Client: The site I want to cover on a bacterial cupin domain-containing protein is a patchwork of loops. Acidic side chains stand beside small greasy patches of valine, proline, alanine and tyrosine, so a binder has to answer negative charge and bury nonpolar surface within a few steps of each other. The starting point is a two-helix minibinder.

Target sequence: MAGYYVDIEKRTRENKNFREVLFTGQLIQLVVMSLKPGEEIGLETYVDTDQYISVEDGNGKAIVDEIVYELKPGSALVIPAGTEYNIINTSTTEALKLSTVYIPPDYAEGTIDRTKSEGIGYGRGPDN

Starting binder: MYAYLLSRTAQLTDRTRDLRIALLKAPTKENAARKEQAKADWLHVKRQIEAYEKEHGLESWFDNQ

In silico complex, binder last:
């Protein structure tokens, strides 16, 4: 098995979908995201999945269990399972481009959410 | 009450894991909905735990995991 190879910086910058699953392994899942200016993921918690997030382009902030981190290209963030967080694109003009890894996989293989509202269509509505 | 809530959150974690695995094997709308409901239930119990902790001046159980 040859594994999965991608120029992650280029692929992440070129991605226009809110969320797109690139590769689903047995233990790891690679996903790219794009947040439009001012858009945010919204408050989110993954019950049993750890998440690694890398910023490839753009600027924003993360709020992780009430702690604020500034995001810029080259920023990385690890969010343990059960931790509440949000990612916010603070630019009014540019997209925020993220590559993410879920450990273990959380999204169905090959999922493409073209907009944030398509992601909500899987019953993943905002939490109160 | 507190011990019950902590037992309940453990059960819901296991259920969410099982439903996540089921969804990955069979990505149907029904399985996605079941997983989202389990997550919603888990979050509800988490909020109950946090409310109990705030009311009784207790440290966060989740932060101490």
């Amino acid at each position: 098995m040859a594994g999965y190879y991608v120029d992650i910086e280029k692929r992440t910058r070129e991605n226009k979908n809110f969320r797109e699953v690139l590769f689903t392994g047995q233990l790891i899942q690679l996903v790219v995201m794009s947040l439009k200016p001012g858009e945010e993921i919204g408050l989110e918690t993954y019950v049993d999945t750890d998440q690694y997030i890398s910023v490839e382009d753009g600027n924003g902030k993360a709020i992780v269990d009430e702690i604020v981190y500034e995001l810029k290209p080259g920023s990385a963030l690890v969010i343990p399972a059960g931790t509440e967080y949000n990612i916010i694109n603070t630019s009014t003009t540019e997209a925020l481009k993220l590559s993410t890894v879920y450990i273990p996989p959380d999204y169905a293989e090959g999922t493409i959410d073209r907009t944030k509202s398509e992601g909500i269509g899987y019953g993943r509505g905002p939490d109160n | 009450m507190y011990a019950y809530l902590l037992s309940r959150t453990a059960q819901l974690t296991d259920r969410t894991r099982d439903l996540r695995i089921a969804l990955l094997k069979a990505p149907t709308k029904e399985n996605a909905a079941r997983k989202e409901q389990a997550k919603a239930d888990w979050l509800h119990v988490k909020r109950q735990i946090e409310a109990y902790e705030k009311e009784h001046g207790l440290e966060s159980w989740f932060d101490n995991q």

Consultant: No laboratory measurement stands behind what follows; the structures and the binding outcomes are all computed. In the starting model, helix 1 of the binder lays T13 and T16 against target V47, pairs R20 with target D48, and rests L24 on target P105 and Y107. The loop after it brings P27 to target A108. On helix 2, K35 pairs with target D106, K39 pairs with target E44, and W42 covers target T45, V47 and G82.

Client: Take K46W first, on helix 2 of the binder. Where does this design land relative to the template, which for now is the starting binder?

Consultant: Below it, by prediction, so the template stays. K46 has only a marginal contact with target G82, so little is given up. The model doesn't settle on a reliable placement for W46, and the contacts therefore don't explain the drop.

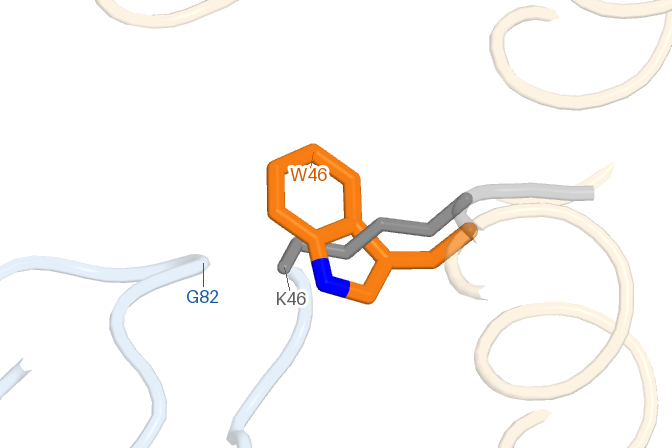
Close-up of K46W beside target G82, with the old side chain in gray, the new one in orange and the target's residues in blue. Throughout, dashed lines are the polar contacts of just the one model drawn; some don't hold up in repeat predictions, and the text doesn't count them.

Client: The next design pairs L24Q on helix 1 with K39D on helix 2. Does it represent an improvement in binding?

Consultant: No, a predicted regression, and the starting binder remains the template. L24 sits on target P105 and Y107, while K39 forms a salt bridge with target E44 and a hydrogen bond to the backbone of T45. The new pose isn't reliable. A likely reason is that D39 puts negative charge near E44, but Q24 also swaps a greasy side chain for a polar one, and the two effects can't be separated.

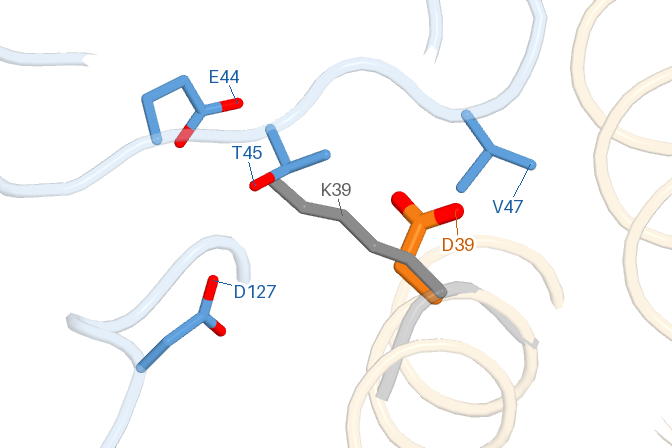
Close-up of K39D, set in the earlier design's pose, near target E44, T45, V47 and D127.

Client: What's the verdict on P27K, in the loop between the binder's helices?

Consultant: Unfavorable: weaker predicted binding, and the template is unchanged. P27 rests against target A108, a small nonpolar contact. No trustworthy position emerges for K27. Since this mutation is made alone, the loss belongs to it, perhaps because a charged side chain is a poor substitute for a nonpolar one beside alanine.

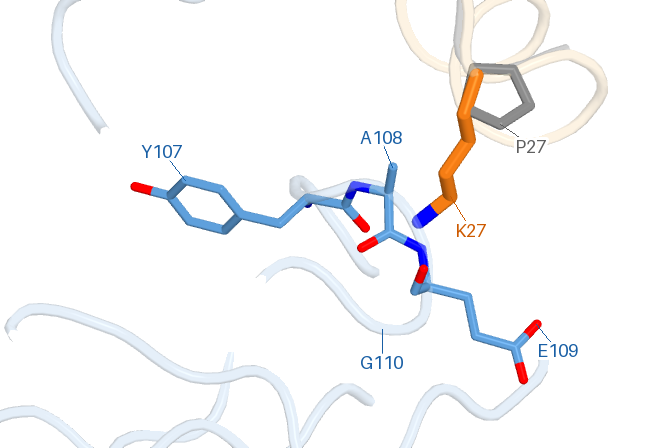
Close-up of P27K, set in the earlier design's pose, near target Y107, A108, E109 and G110.

Client: Now T13G on helix 1 together with K39R on helix 2. How would you characterize the effect?

Consultant: Unfavorable: binding is predicted to suffer, and the starting binder is still the template. T13 touches target V47, and glycine has no side chain to do that. K39R keeps the positive charge, yet the model gives no dependable contacts for R39, so its share of the loss is unknown. The missing side chain at 13 is a plausible contributor, no more.

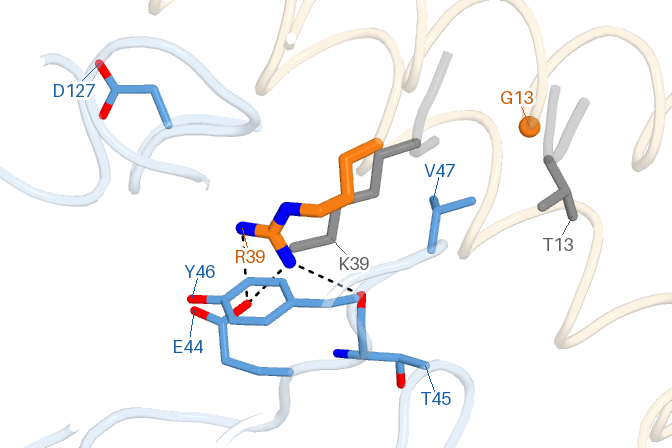
Close-up of T13G and K39R near target E44, T45, Y46, V47 and D127.

Client: Next come two neighbors on helix 1, L23F and L24I. Are they tolerated without loss of affinity?

Consultant: Yes, and predicted affinity even improves, so this design becomes the template. L23 has no steady contact with the target, whereas F23 reaches A108. I24 keeps the contact with target P105 and exchanges Y107 for D106. The larger aromatic side chain probably adds nonpolar contact, though the mutations arrive together and neither can claim the gain.

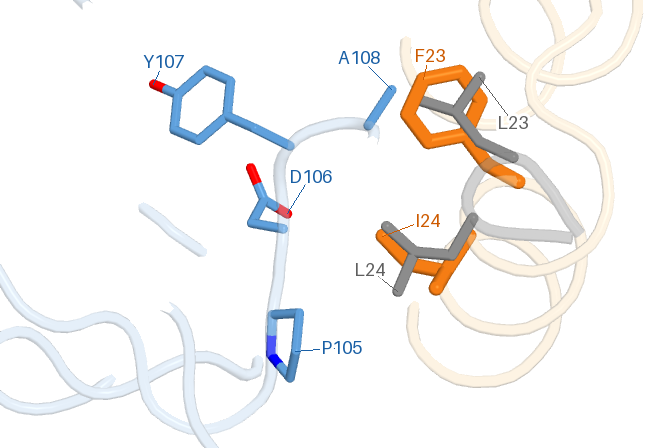
Close-up of L23F and L24I near target P105, D106, Y107 and A108.

Client: On that new template, is R20Y, in the middle of helix 1, harmful or helpful?

Consultant: Harmful, apparently, and by a large predicted margin; the template holds. R20 forms a salt bridge with target D48, lies against D48 and P104, and hydrogen-bonds to the backbone of P105. The model has no firm placement for Y20. Tyrosine carries no positive charge, so losing the pairing with D48 is the likeliest reason, and here a single mutation accounts for the whole change.

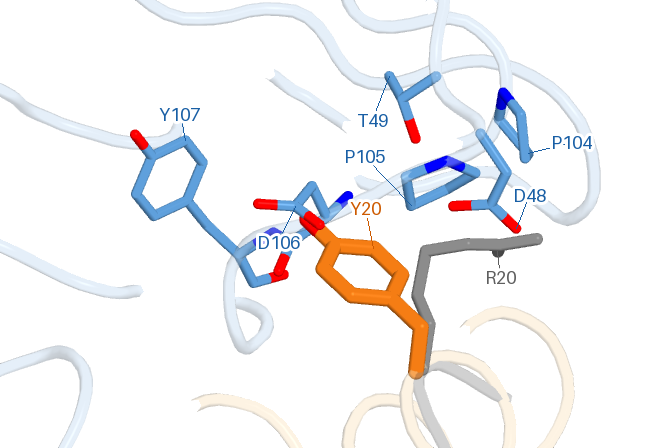
Close-up of R20Y, set in the earlier design's pose, near target D48, T49, P104, P105, D106 and Y107.

Client: Where does the design with E36D and K39H, both on helix 2, land relative to the template?

Consultant: Far below it, by prediction, and it isn't carried forward. E36 has only a slight contact with target R124. K39 does more: it pairs with E44, hydrogen-bonds to the backbone of T45 and touches V47, despite having the like-charged R124 nearby. The new pose is uncertain. Histidine is a weaker carrier of positive charge than lysine, which may matter beside E44, but E36D can't be excluded as a cause.

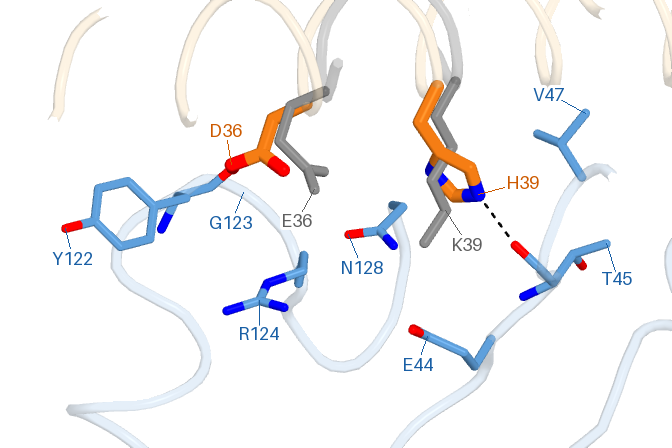
Close-up of E36D and K39H near target E44, T45, V47, Y122, G123, R124 and N128.

Client: K46W comes back, this time with L6K near the start of helix 1. Is this an improvement in binding?

Consultant: No, a large predicted regression, and the template with F23 and I24 stays. L6 has no steady contact with the target, and K46 only grazes G82. Neither new side chain is placed with confidence, so the contacts offer no explanation, and the blame can't be divided.

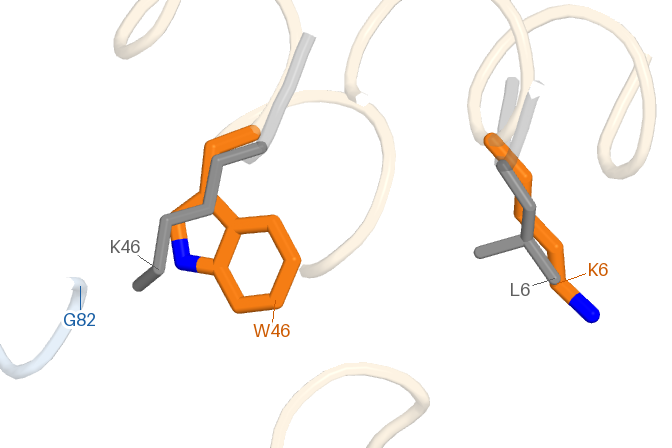
Close-up of K46W, from the design that also carries L6K, beside target G82.

Client: What's the verdict on T16H, one helical turn before R20?

Consultant: Favorable: stronger predicted binding, and H16 joins the template. T16 touches only target V47. H16 keeps that contact and adds a hydrogen bond to D48, while R20 gives up its hydrogen bond to the backbone of P105. The likely reason is that histidine offers both a ring for the valine and a polar group for the aspartate.

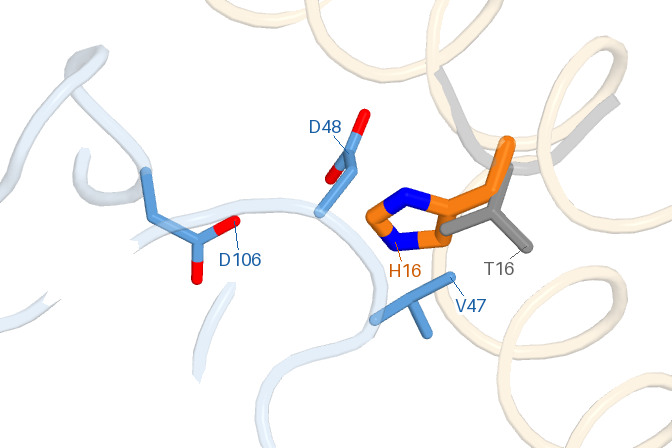
Close-up of T16H near target V47, D48 and D106.

Client: Now K46W is combined with E50K, one turn further along helix 2. How would you characterize that effect?

Consultant: Favorable: binding is predicted to improve, and both mutations enter the template. This time W46 has a confident position, against target T45 and E84, with a hydrogen bond to the backbone of G82. Residue 50 has no steady contact before or after. The tryptophan's added contact is a reasonable explanation, but K46W failed in two earlier designs with different surroundings. Whether E50K or the newer template makes the difference isn't resolved.

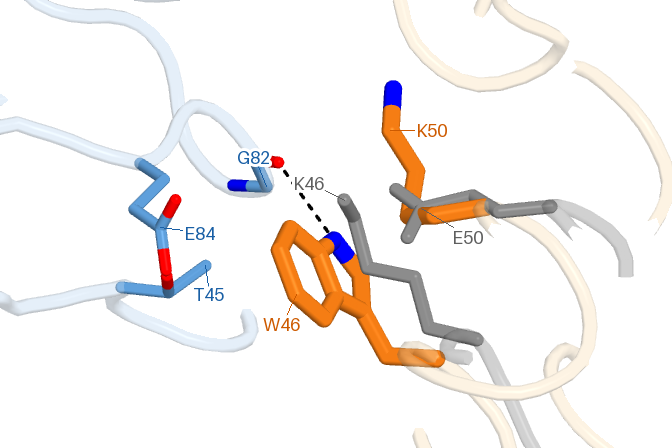
Close-up of K46W and E50K near target T45, G82 and E84.

Client: With H16 in the template, is H16V tolerated without loss of affinity?

Consultant: No, predicted affinity is lost, and by a wide margin, so H16 stays. V16 still touches target V47 but can't replace the hydrogen bond to D48. W46 also loses its contact with T45. As the only mutation here, it suggests that nonpolar contact alone isn't enough at 16, and that the polar link to D48 matters.

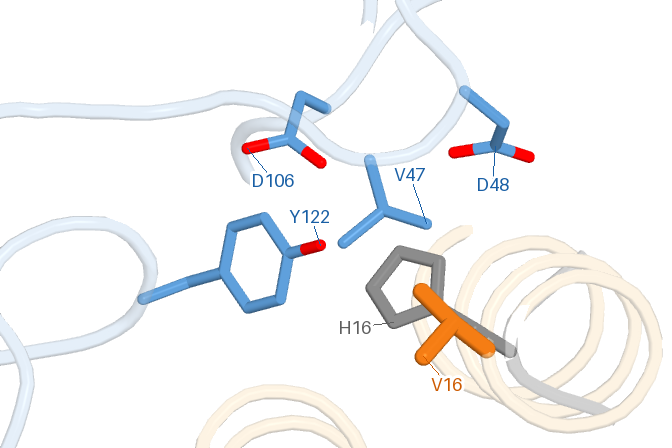
Close-up of H16V near target V47, D48, D106 and Y122.

Client: Back to the neighboring pair on helix 1: are F23Y and I24T harmful or helpful?

Consultant: Harmful, apparently; the predicted binding is worse and the template stands. Y23 keeps the contact with target A108. T24 keeps P105 but loses D106, and K35 loses its hydrogen bond to the backbone of D106. Both mutations add polarity where the template has purely nonpolar side chains, which may be the cost, but the design doesn't show which one pays it.

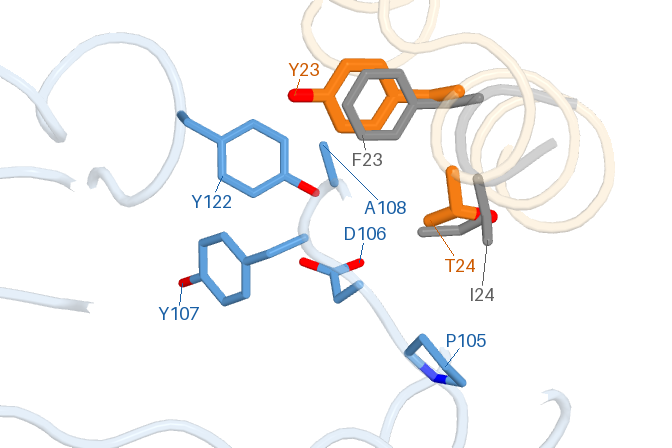
Close-up of F23Y and I24T near target P105, D106, Y107, A108 and Y122.

Client: Where does a design with H16V and W46K land relative to the template?

Consultant: Far below it, by prediction, so neither is kept. V16 again holds target V47 without the hydrogen bond to D48. K46 retains the hydrogen bond to the backbone of G82 but loses T45 and E84. Elsewhere L43 gains T45 and T13 loses V47. H16V is already heavily unfavorable by itself, so this result says little about what W46K adds.

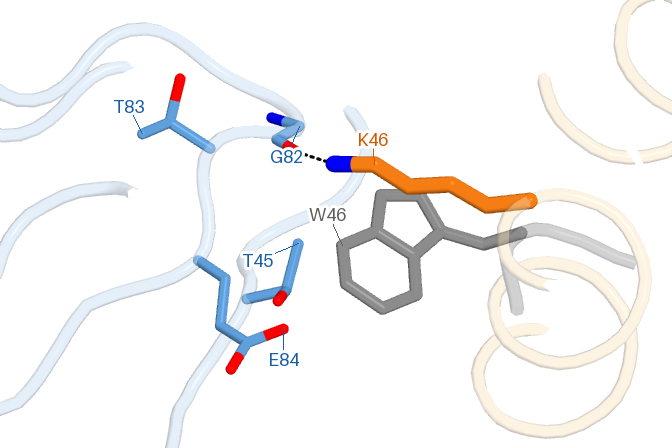
Close-up of W46K, from the design that also carries H16V, near target T45, G82, T83 and E84.

Client: Does T13L on helix 1 with W42T on helix 2 represent an improvement?

Consultant: No, a large predicted regression, and the template is unchanged. L13 still meets target V47. W42 spans T45, V47 and G82, while T42 reaches only V47. L43 and W46 pick up some contact with T45 and V47, but R20, K35 and K39 each lose one. Shrinking a broad aromatic side chain probably leaves a gap that these gains don't fill, though T13L may contribute.

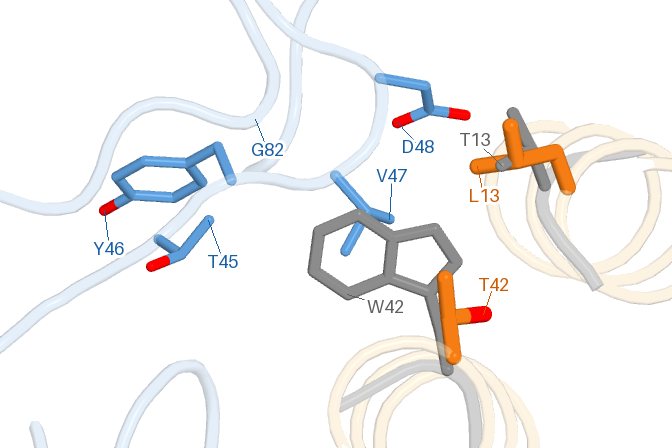
Close-up of T13L and W42T near target T45, Y46, V47, D48 and G82.

Client: What's the verdict on F23L with K39R?

Consultant: Unfavorable: weaker predicted binding, so F23 and K39 stay. L23 keeps its contact with target A108. R39 still touches V47 but loses both the salt bridge with E44 and the hydrogen bond to the backbone of T45, with the like-charged R124 close by. I24 also loses D106. Those lost polar contacts are the likelier reason, since arginine's positive charge alone doesn't preserve them, but F23L may share in it.

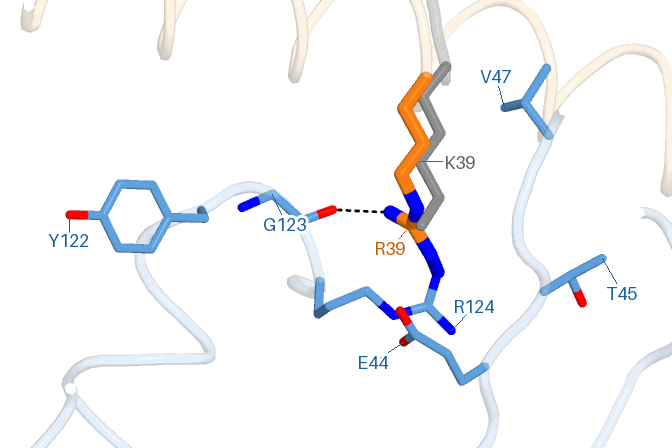
Close-up of K39R, from the design that also carries F23L, near target E44, T45, V47, Y122, G123 and R124.

Client: And F23A on helix 1 with R47K on helix 2: how would you characterize the effect?

Consultant: Unfavorable: binding is predicted to suffer, and the template remains. A23 is too small to keep F23's contact with target A108, and P27 loses its own contact there too. Residue 47 has no steady contact in either form. That points toward F23A as the source, without proving it.

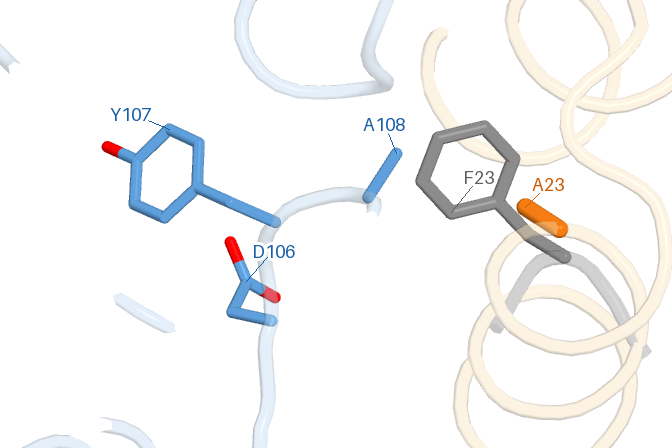
Close-up of F23A, from the design that also carries R47K, near target D106, Y107 and A108.

Client: Are H16L and I24L, both on helix 1, tolerated without loss of affinity?

Consultant: No, predicted affinity falls heavily, and the template keeps H16 and I24. H16 holds target V47 and hydrogen-bonds to D48; I24 lies against P105 and D106. The new pose can't be trusted in detail. Leucine can't form a side-chain hydrogen bond to D48, which may explain much of the loss, but the share due to I24L is unknown.

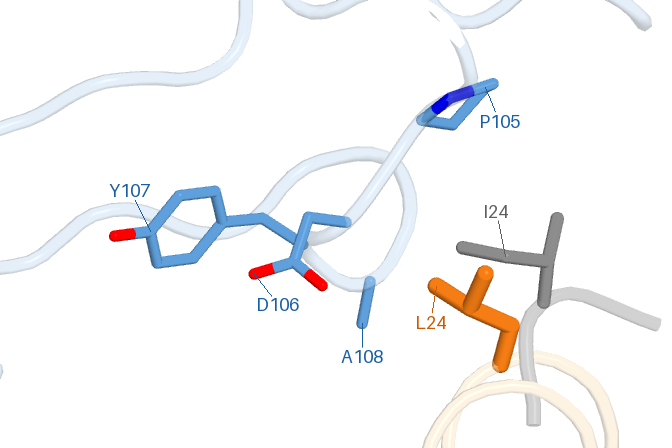
Close-up of I24L, from the design that also carries H16L, near target P105, D106, Y107 and A108.

Client: Is E36M, on helix 2, harmful or helpful?

Consultant: Neither, apparently: predicted binding is about the same, and the template keeps E36. E36 has only a faint contact with target R124, while M36 moves to Y122. One modest contact seems to replace another, with no clear net gain.

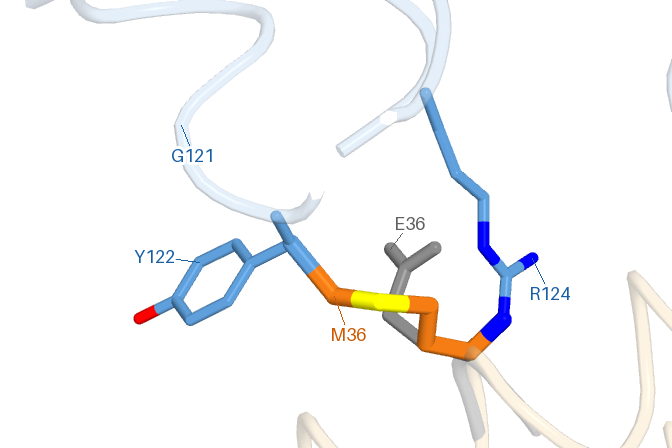
Close-up of E36M near target G121, Y122 and R124.

Client: Which design is the overall best, then?

Consultant: The template as it now stands, carrying T16H, L23F, L24I, K46W and E50K. It is predicted to bind far better than the starting binder, and its modelled interface is confident. Whether it binds in reality is unknown.

Best design: MYAYLLSRTAQLTDRHRDLRIAFIKAPTKENAARKEQAKADWLHVWRQIKAYEKEHGLESWFDNQ

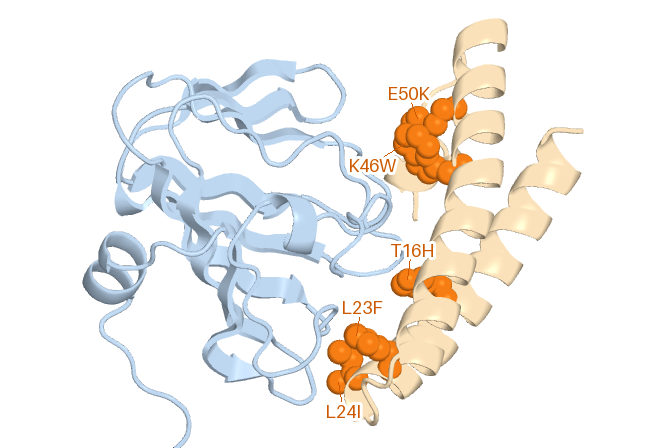
The whole final complex, with the target in pale blue, the binder in pale orange, and the side chains that differ from the start as orange spheres.

Client: So what does this target want from a binder?

Consultant: The predictions favor answering its charges precisely and covering the nonpolar patches between them. On the binder, R20 should stay positive for target D48; tyrosine there is costly. Position 16 favors histidine, which touches V47 and hydrogen-bonds to D48, over threonine, and valine alone is far worse. K39 is best left as lysine for E44 and the backbone of T45: aspartate, histidine and arginine all appear in losing designs, though always with a second mutation. K35 pairs with D106 and is never varied, so keeping it is simply prudent.

For the nonpolar patches, the predictions favor a small nonpolar residue at 27, where lysine loses, and phenylalanine at 23 beside A108. Tyrosine, leucine and alanine at 23 all come in weaker designs, each with a companion mutation. Position 24 seems to want an aliphatic side chain for P105; isoleucine is in the best design, but its edge over leucine isn't isolated. A broad aromatic at 42 looks valuable, and T13 is best kept, with the same doubt about paired mutations.

W46 is worth having in the final context, not as a general rule. Position 36 is permissive toward methionine. Binder D63 sits near target D65, a like-charge clash that no design tests. Above all, avoid trading a matched charge or hydrogen bond for grease alone, or placing a charge where the target offers only a nonpolar surface.